Scientist: An arginine near the end of a target helix is held by the nanobody's framework through both its side chain and its backbone. The target is pyridoxal phosphate homeostasis protein from Clostridia: MENYVYIENNLKSLTEEISSLAEKVGRRVTLVSVTKSGTDEELIALCRAGASDVGENRPQELVRRGTLLSEQGLSPRLHEIGNLQRNKVKYIIDRVALIHSLDSEPLAAEIDRQAKRVGRRVPVLIEINSGREEAKGGIMPECAEQFAEAVRKYENLSLSGVMTMGPALDKEEELRPYFRLTKEIFDNLEKKGYFEGDGILSMGMSDSYRVAIEEGSTLVRVGRRLFSKE

The starting nanobody is: EVQLQASGGGFVQPGGSLRLSCAASGATFNNNGMGWFRQAPGKEREFVSAIDLISDDSHYYADSVKGRFTISRDNSKNTVYLQMNSLRAEDTATYYCAWGHVFRGSYIYNYWGQGTQVTVSS

In silico complex, binder last:
């Protein structure tokens, strides 16, 4: 039988590091465990070890693994962290805790319609294209406020903050300007009252969460380290 | 393991009434709520009503049932009821109950019961 102590140790180590970094900046930081590279057994072990938030890129995997976890008596919050096509919204809308990737009004309308069907107000984050990369999704930084205003008309969306991935760069320090820009957008939207409840700033991944926390992140998405066997 | 048992369906004439019950057993979590959903043949499952079991006892209803349906709970049991009055043919569906967890003011329904059939026909 496989021993999953490495999962327990990896989660504990990562959680302690994030907590230490967050304490230095006087903020709480949520870890979303990115689980796409883990097996189903590793996912179960991770949740039993105390992971409260897990992220899936693909909607069908979010559904399948959400069901698998429920069958094991586990109910972590399920995050949709990848691109979300409109035709996939119906499959996740009854179980998704937070959609990180809202980047168009057609998608907002579809989430709203499906959320109403299931009696929910679904938390969403606006994805910011902080690197200004035309080939990628996300709202251009200068359009963020206009888009947030458009999102307000959707009664079944709960606009809860923003997300960015930043450009693909070799050194985490090079991401600092992009996280800082996204923090500025977040602060402006929060000051103007666009968010329901405390705002969520989702930025920072496996190679960048330390800089992201320094620059104001409230939620980091880390996966690769959790499943490493040394 | 949470187990949900829905009951009380049946045949009724338009304008009639039925009372559905949903009993929950097994482990429960804080900030729990229960919801009723329905699915007519050929349609997607849709929200009917929900109740907050932990906090302020808030009640929620789909527009199509407001004023006709009332959700309630038994103070001494882990059971939720749906009183359905002034029933119409369009209320014909399989009714499901679901157990939810709250996140940022919204229920996420992780546990579902077997359905109970409601048929409204003259």
């Amino acid at each position: 039988m496989e021993n999953y102590v490495y999962i327990e140790n990896n989660l504990k180590s990562l959680t302690e590091e994030i907590s230490s970094l967050a304490e230095k900046v006087g903020r709480r930081v949520t870890l979303v465990s990115v689980t796409k590279s883990g097996t189903d057994e590793e996912l179960i072990a991770l949740c039993r070890a105390g992971a409260s938030d897990v992220g899936e890129n693909r909607p069908q995997e979010l559904v399948r693994r959400g069901t698998l976890l429920s069958e094991q008596g586990l109910s972590p919050r399920l995050h949709e962290i990848g691109n979300l096509q409109r035709n996939k919204v119906k499959y996740i809308i009854d179980r998704v805790a937070l959609i990180h990737s809202l980047d168009s009004e057609p998608l907002a309308a579809e989430i709203d319609r499906q959320a109403k069907r299931v009696g929910r107000r679904v938390p969403v984050l606006i994805e910011i294209n902080s690197g200004r990369e035309e080939a990628k999704g996300g709202i251009m930084p200068e359009c963020a406020e206009q888009f947030a205003e458009a999102v307000r008309k959707y009664e079944n969306l709960s606009l809860s903050g923003v997300m960015t991935m930043g450009p693909a760069l070799d050194k985490e320090e090079e991401l600092r300007p992009y996280f800082r820009l996204t923090k500025e957008i977040f602060d402006n939207l929060e000051k103007k009252g666009y968010f329901e409840g405390d705002g969520i700033l989702s930025m920072g991944m496996s190679d960048s969460y330390r800089v992201a926390i320094e620059e104001g992140s409230t939620l980091v998405r880390v996966g690769r380290r959790l499943f490493s066997k040394e | 393991e949470v187990q949900l048992q829905a009951s009380g369906g049946g045949f009724v004439q338009p304008g009639g009434s039925l009372r559905l019950s949903c009993a929950a057993s097994g482990a429960t979590f804080n900030n729990n709520g229960m919801g009723w959903f329905r699915q007519a043949p050929g349609k997607e499952r849709e929200f009917v009503s929900a109740i907050d079991l932990i906090s302020d006892d808030s009640h929620y209803y789909a527009d199509s049932v407001k004023g006709r349906f009332t959700i309630s709970r038994d103070n001494s049991k882990n059971t939720v009821y749906l009183q359905m009055n002034s029933l119409r043919a369009e209320d014909t569906a399989t009714y499901y109950c679901a157990w939810g967890h709250v996140f940022r003011g919204s229920y996420i329904y992780n546990y579902w019961g077997q359905g109970t059939q409601v048929t409204v026909s003259s």

Numbering runs sequentially along each chain, without an antibody scheme. How do they meet?

Colleague: All structures and outcomes here are model predictions, untested by experiment. That arginine, target R117, forms a salt bridge with binder E44 and backbone hydrogen bonds with binder R45 and F47. The binder's CDR3 loop covers neighboring loops and strands.

Scientist: Taking that as the template, what does the mutant R104K+S106G+Y107P+N110D do?

Colleague: Predicted binding is greatly reduced, with no reliable pose. Binder R104 lies against target P123 and I200 and hydrogen-bonds to S160 and the E196 and D198 backbones, a network lysine probably cannot reproduce. Glycine also removes a hydroxyl, and proline a backbone NH, beside target R120.

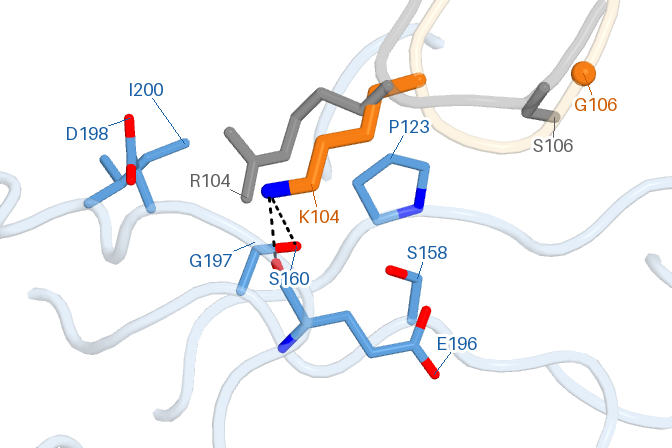
R104K and S106G near target P123, S160 and E196, with old side chains gray, new ones orange and target residues blue. The close-ups each come from a single predicted structure, whose polar contacts are dashed; the text goes by what most predictions agree on, which may be fewer bonds.

Scientist: And R104H+Y111L?

Colleague: Predicted affinity is lower, and the placement is uncertain. Histidine is shorter than arginine and mostly neutral, so it may miss those backbone carbonyls. Binder Y111 only brushes target S70 and G73.

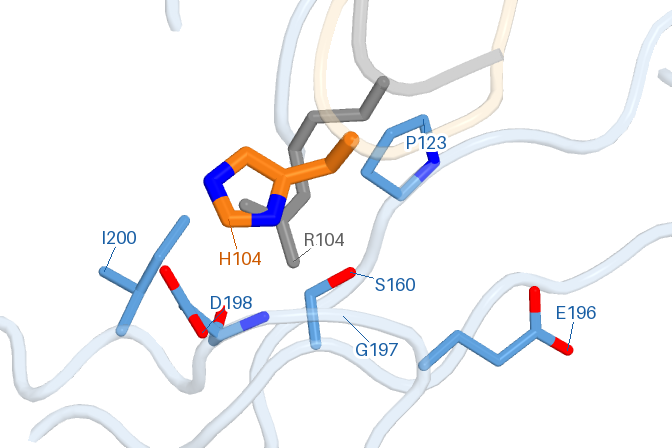
R104H beside target S160, E196 and D198.

Scientist: What about R104G+Y111W?

Colleague: This mutant is far less likely to bind, by the model, which cannot place it reliably. Glycine surrenders every side-chain contact at 104, though the bulkier tryptophan could also contribute.

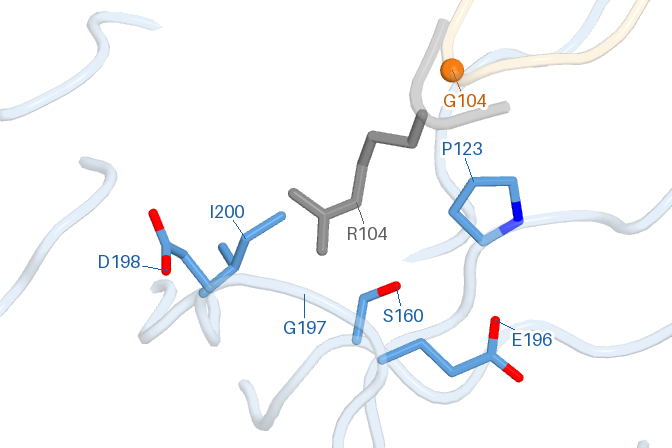
R104G beside target P123, S160 and I200.

Scientist: How does F103A+S106E fare?

Colleague: Predicted binding drops sharply, without a dependable pose. Alanine removes the ring resting on target R77 and A97. Binder S106 hydrogen-bonds to target R120 and the R121 backbone, and glutamate may be too long there despite its complementary charge.

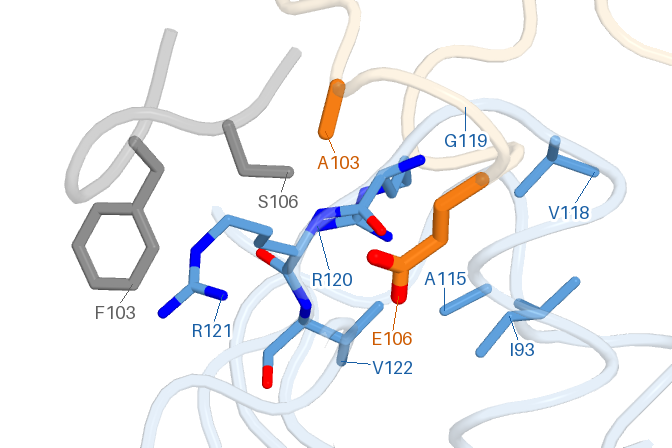
F103A and S106E overlaid on the template's pose, with target R120, R121 and V122.

Scientist: Then H101M+R104Y+S106Y+N110D?

Colleague: Predicted affinity is much lower, and the complex is unresolved. Binder H101 and N110 only graze the target, so I suspect the tyrosines, which replace hydrogen-bonding side chains with quite different shapes.

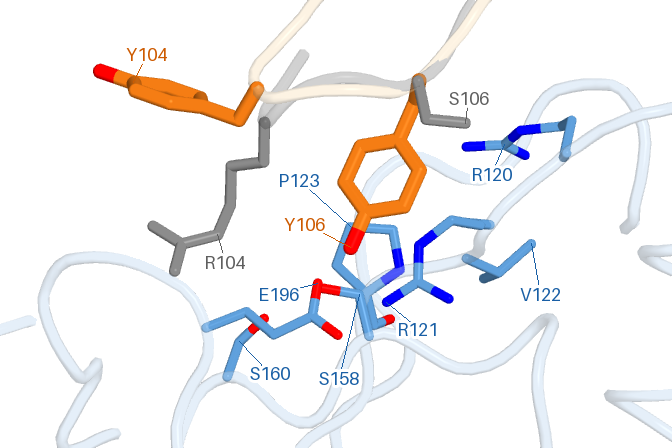
R104Y and S106Y overlaid on the template's pose, near target R120, P123 and S160.

Scientist: What happens with I108V+Y111W?

Colleague: Predicted binding is reduced. Yet valine keeps isoleucine's contacts with target R95 and A97, and tryptophan settles against S70 and S75, so the contacts don't explain the decline.

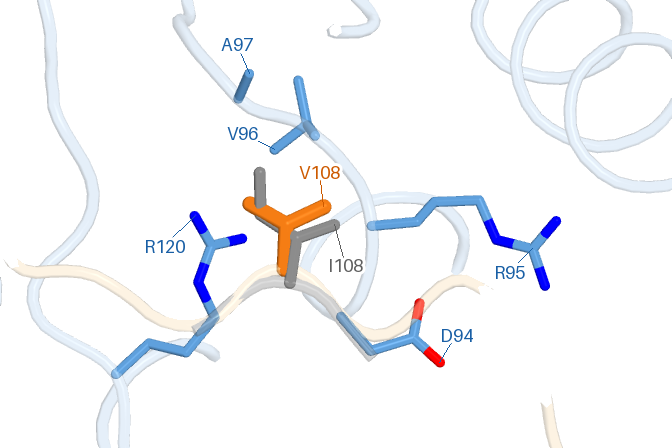
I108V beside target R95 and A97.

Scientist: And R104S+I108L?

Colleague: It is much less likely to bind, by the model, and has no clear pose. Serine is probably too short to span arginine's partners, while leucine shifts the branching against target R95 and A97.

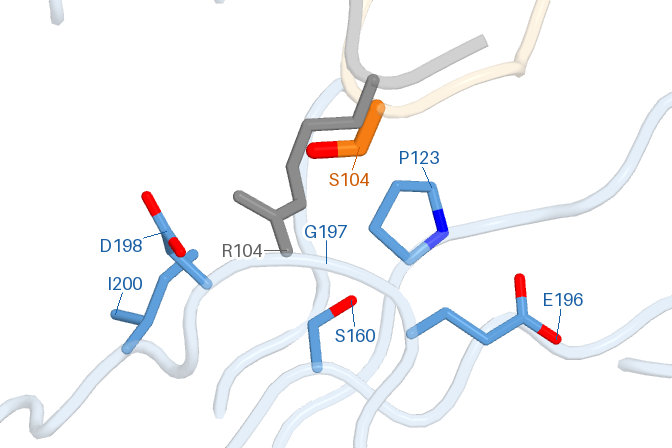
R104S with target S160, E196 and D198.

Scientist: What does S106R+I108K give?

Colleague: Predicted affinity falls steeply, with no trustworthy placement. Both mutations bring positive charge to positions facing target arginines, R120 and R95, so repulsion is plausible.

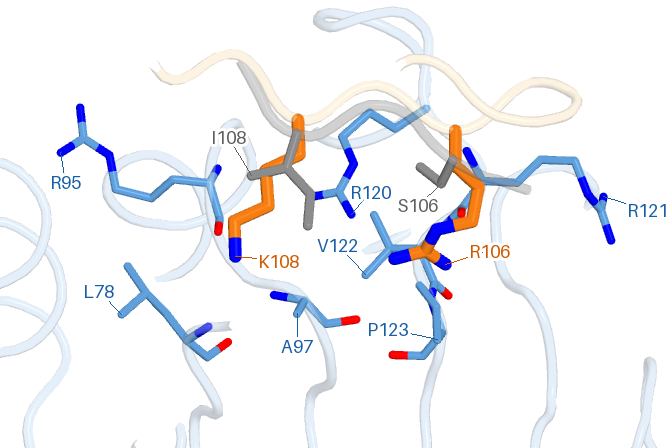
S106R and I108K overlaid on the template's pose, near target R95, R120 and R121.

Scientist: How about F29W+F103L+I108L+Y111L?

Colleague: Predicted binding is greatly reduced, and the pose becomes uncertain. Binder F29 has no steady contact to lose. The leucines reshape the surface meeting target R77, R95 and A97, hinting that hydrophobicity alone is insufficient.

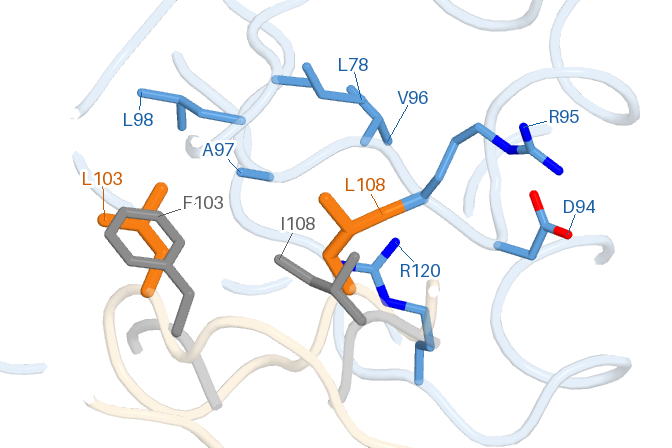
I108L and F103L near target R95, A97 and L98.

Scientist: And S106W+I108Q?

Colleague: The model finds it far less likely to bind and settles on no arrangement. Tryptophan may crowd serine's place by target R120 and R121, while glutamine puts a polar amide against A97.

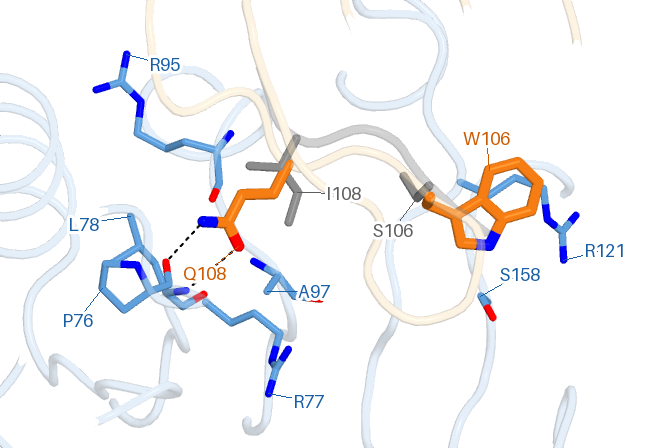
I108Q and S106W with target R95, A97 and R121.

Scientist: What about Y107L+N110Q?

Colleague: Predicted binding is greatly improved, and this becomes the template. Leucine keeps the backbone hydrogen bond to target R120. Where asparagine only brushed target S70 and S75, the longer glutamine rests against both and hydrogen-bonds to S70 and the L74 backbone. Binder Y111 also gains a bond to the S70 backbone. Extra reach is a plausible reason, though neither mutation is tried alone.

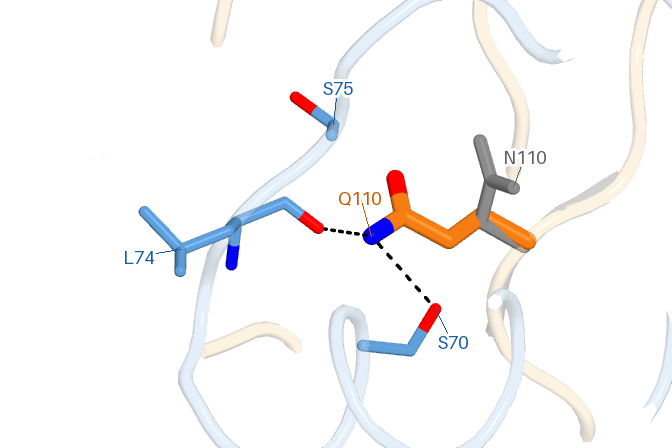
N110Q beside target S70, L74 and S75.

Scientist: From there, S106A+L107F+Y109K+Y111D?

Colleague: Predicted affinity is far lower, with no convincing pose. Alanine removes the hydroxyl near target R120, aspartate replaces the ring against S70, and lysine alters a residue whose backbone pairs with D94. Any of these could matter.

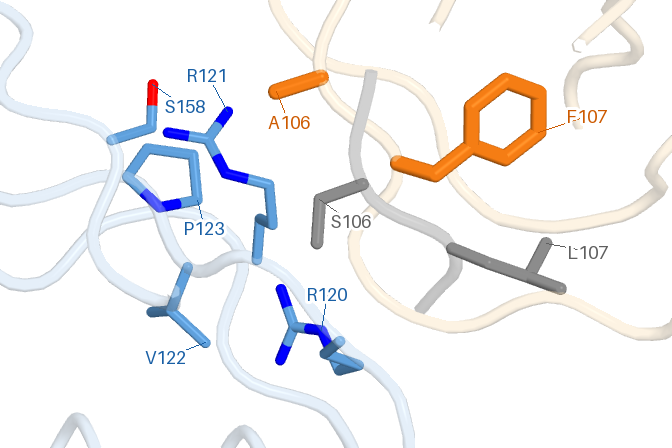
S106A and L107F near target R120, R121 and P123.

Scientist: And F29Q+Y109H?

Colleague: Predicted binding is sharply reduced. Histidine keeps the backbone bond to target D94, and position 29 loses only a glancing touch with S75. Elsewhere, binder Q110 loses its S70 packing and L74 bond, and binder E44 its packing against R117, suggesting that the fit shifts more widely.

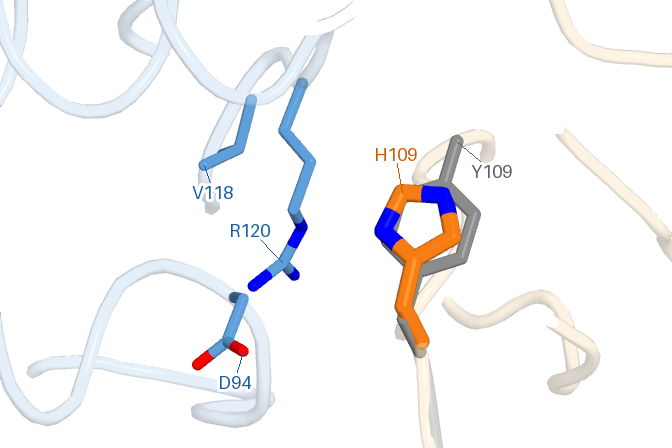
Y109H near target D94, V118 and R120.

Scientist: How does H101Y+I108V do?

Colleague: It is more likely to bind, by the model, and both mutations enter the template. Position 101 trades target S75 for R77, an arginine that can suit an aromatic ring, and binder Q110 gains a hydrogen bond to S75. Valine keeps R95 but loses A97. Since I108V also appears in a weaker mutant, its own contribution is unclear.

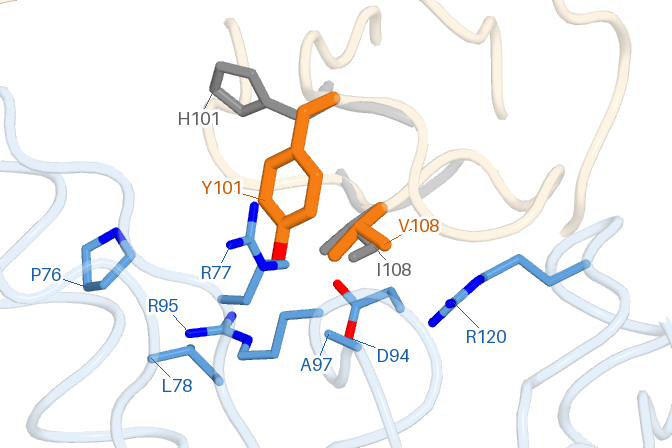
I108V and H101Y near target R77, R95 and A97.

Scientist: Then Y101H+F103R+S106R+Y111R?

Colleague: Predicted affinity is much lower, and no placement is reliable. Both rings against target R77 change, and the new arginines at 103 and 106 may be repelled by target R77 and R120.

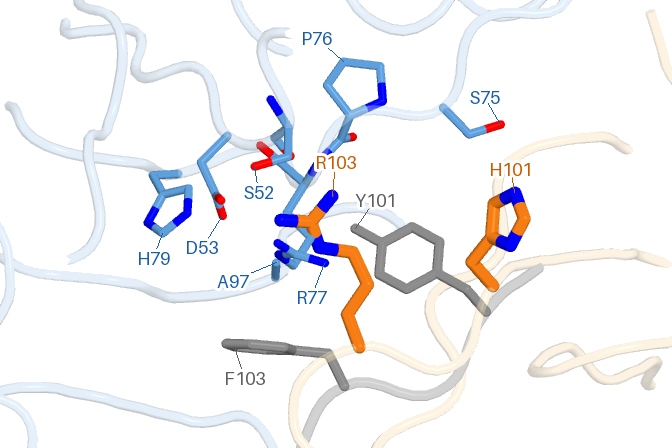
F103R and Y101H overlaid on the template's pose, near target S75, R77 and A97.

Scientist: What about N30G+D52T+I54S+D57S, in CDR1 and CDR2?

Colleague: Predicted binding is improved, so the template takes all four. None has steady target contact before or after, leaving the gain unexplained by contacts.

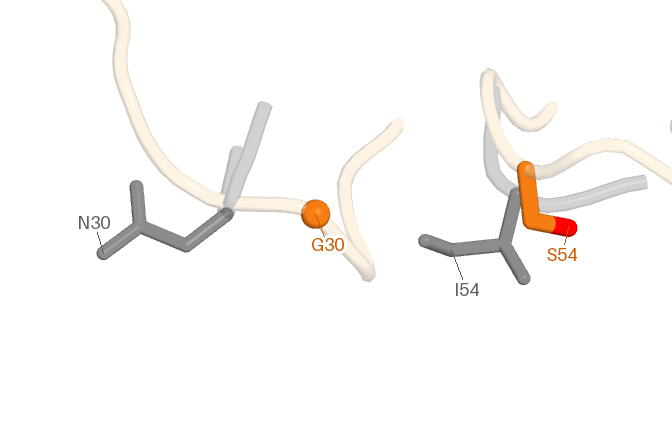
N30G and I54S, with no target residue close enough to draw.

Scientist: And Y101Q+F103V+R104F+Q110L?

Colleague: This mutant is less likely to bind, by the model. Binder F104 keeps target P123 and I200 and adds R77, H79, A97 and L98, but loses arginine's hydrogen bonds. Binder L110 exchanges its polar network for contact with R95. Binder Q101 leaves R77 to bond with S75, and V103 loses P123, which S106 now touches. The added packing apparently cannot repay these losses.

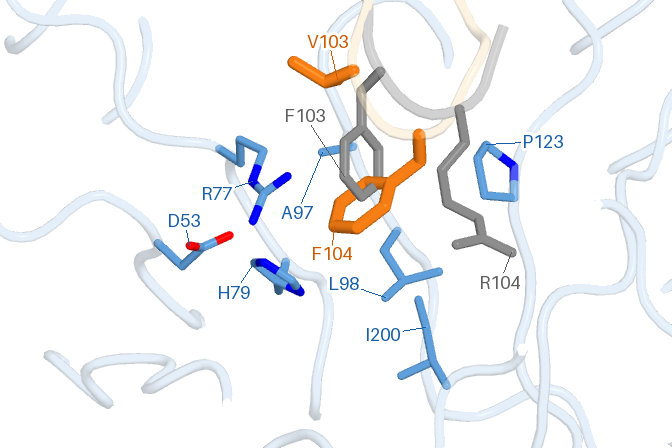
R104F and F103V near target R77, A97, P123 and I200.

Scientist: Which design comes out best overall?

Colleague: The template carrying N30G+D52T+I54S+D57S+H101Y+Y107L+I108V+N110Q, with a confidently modelled interface and far higher predicted affinity than the start: EVQLQASGGGFVQPGGSLRLSCAASGATFGNNGMGWFRQAPGKEREFVSAITLSSDSSHYYADSVKGRFTISRDNSKNTVYLQMNSLRAEDTATYYCAWGYVFRGSLVYQYWGQGTQVTVSS

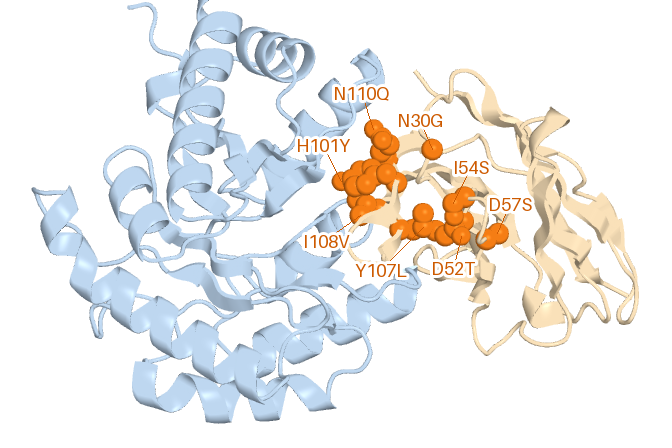
The final complex, with the target pale blue, the binder pale orange and side chains differing from the start as orange spheres.

Scientist: So what does this target want from a binder?

Colleague: The predictions favor arginine at binder 104, reaching target S160 and the E196 and D198 backbones, and small, polar serine at 106 beside target R120 and R121. They favor aromatics at 101 and 103 against target R77, isoleucine or valine at 108 against R95, and glutamine at 110 with tyrosine at 111 around S70. Binder L107 and Y109 supply backbone bonds to target R120 and D94, while framework F37, E44, R45 and F47, never varied, hold R117 to G119.

Although the mutations always come in groups, the predictions argue against replacing binder R104, enlarging S106, placing positive charge opposite the target's arginines, or trading hydrogen bonds for hydrophobic bulk.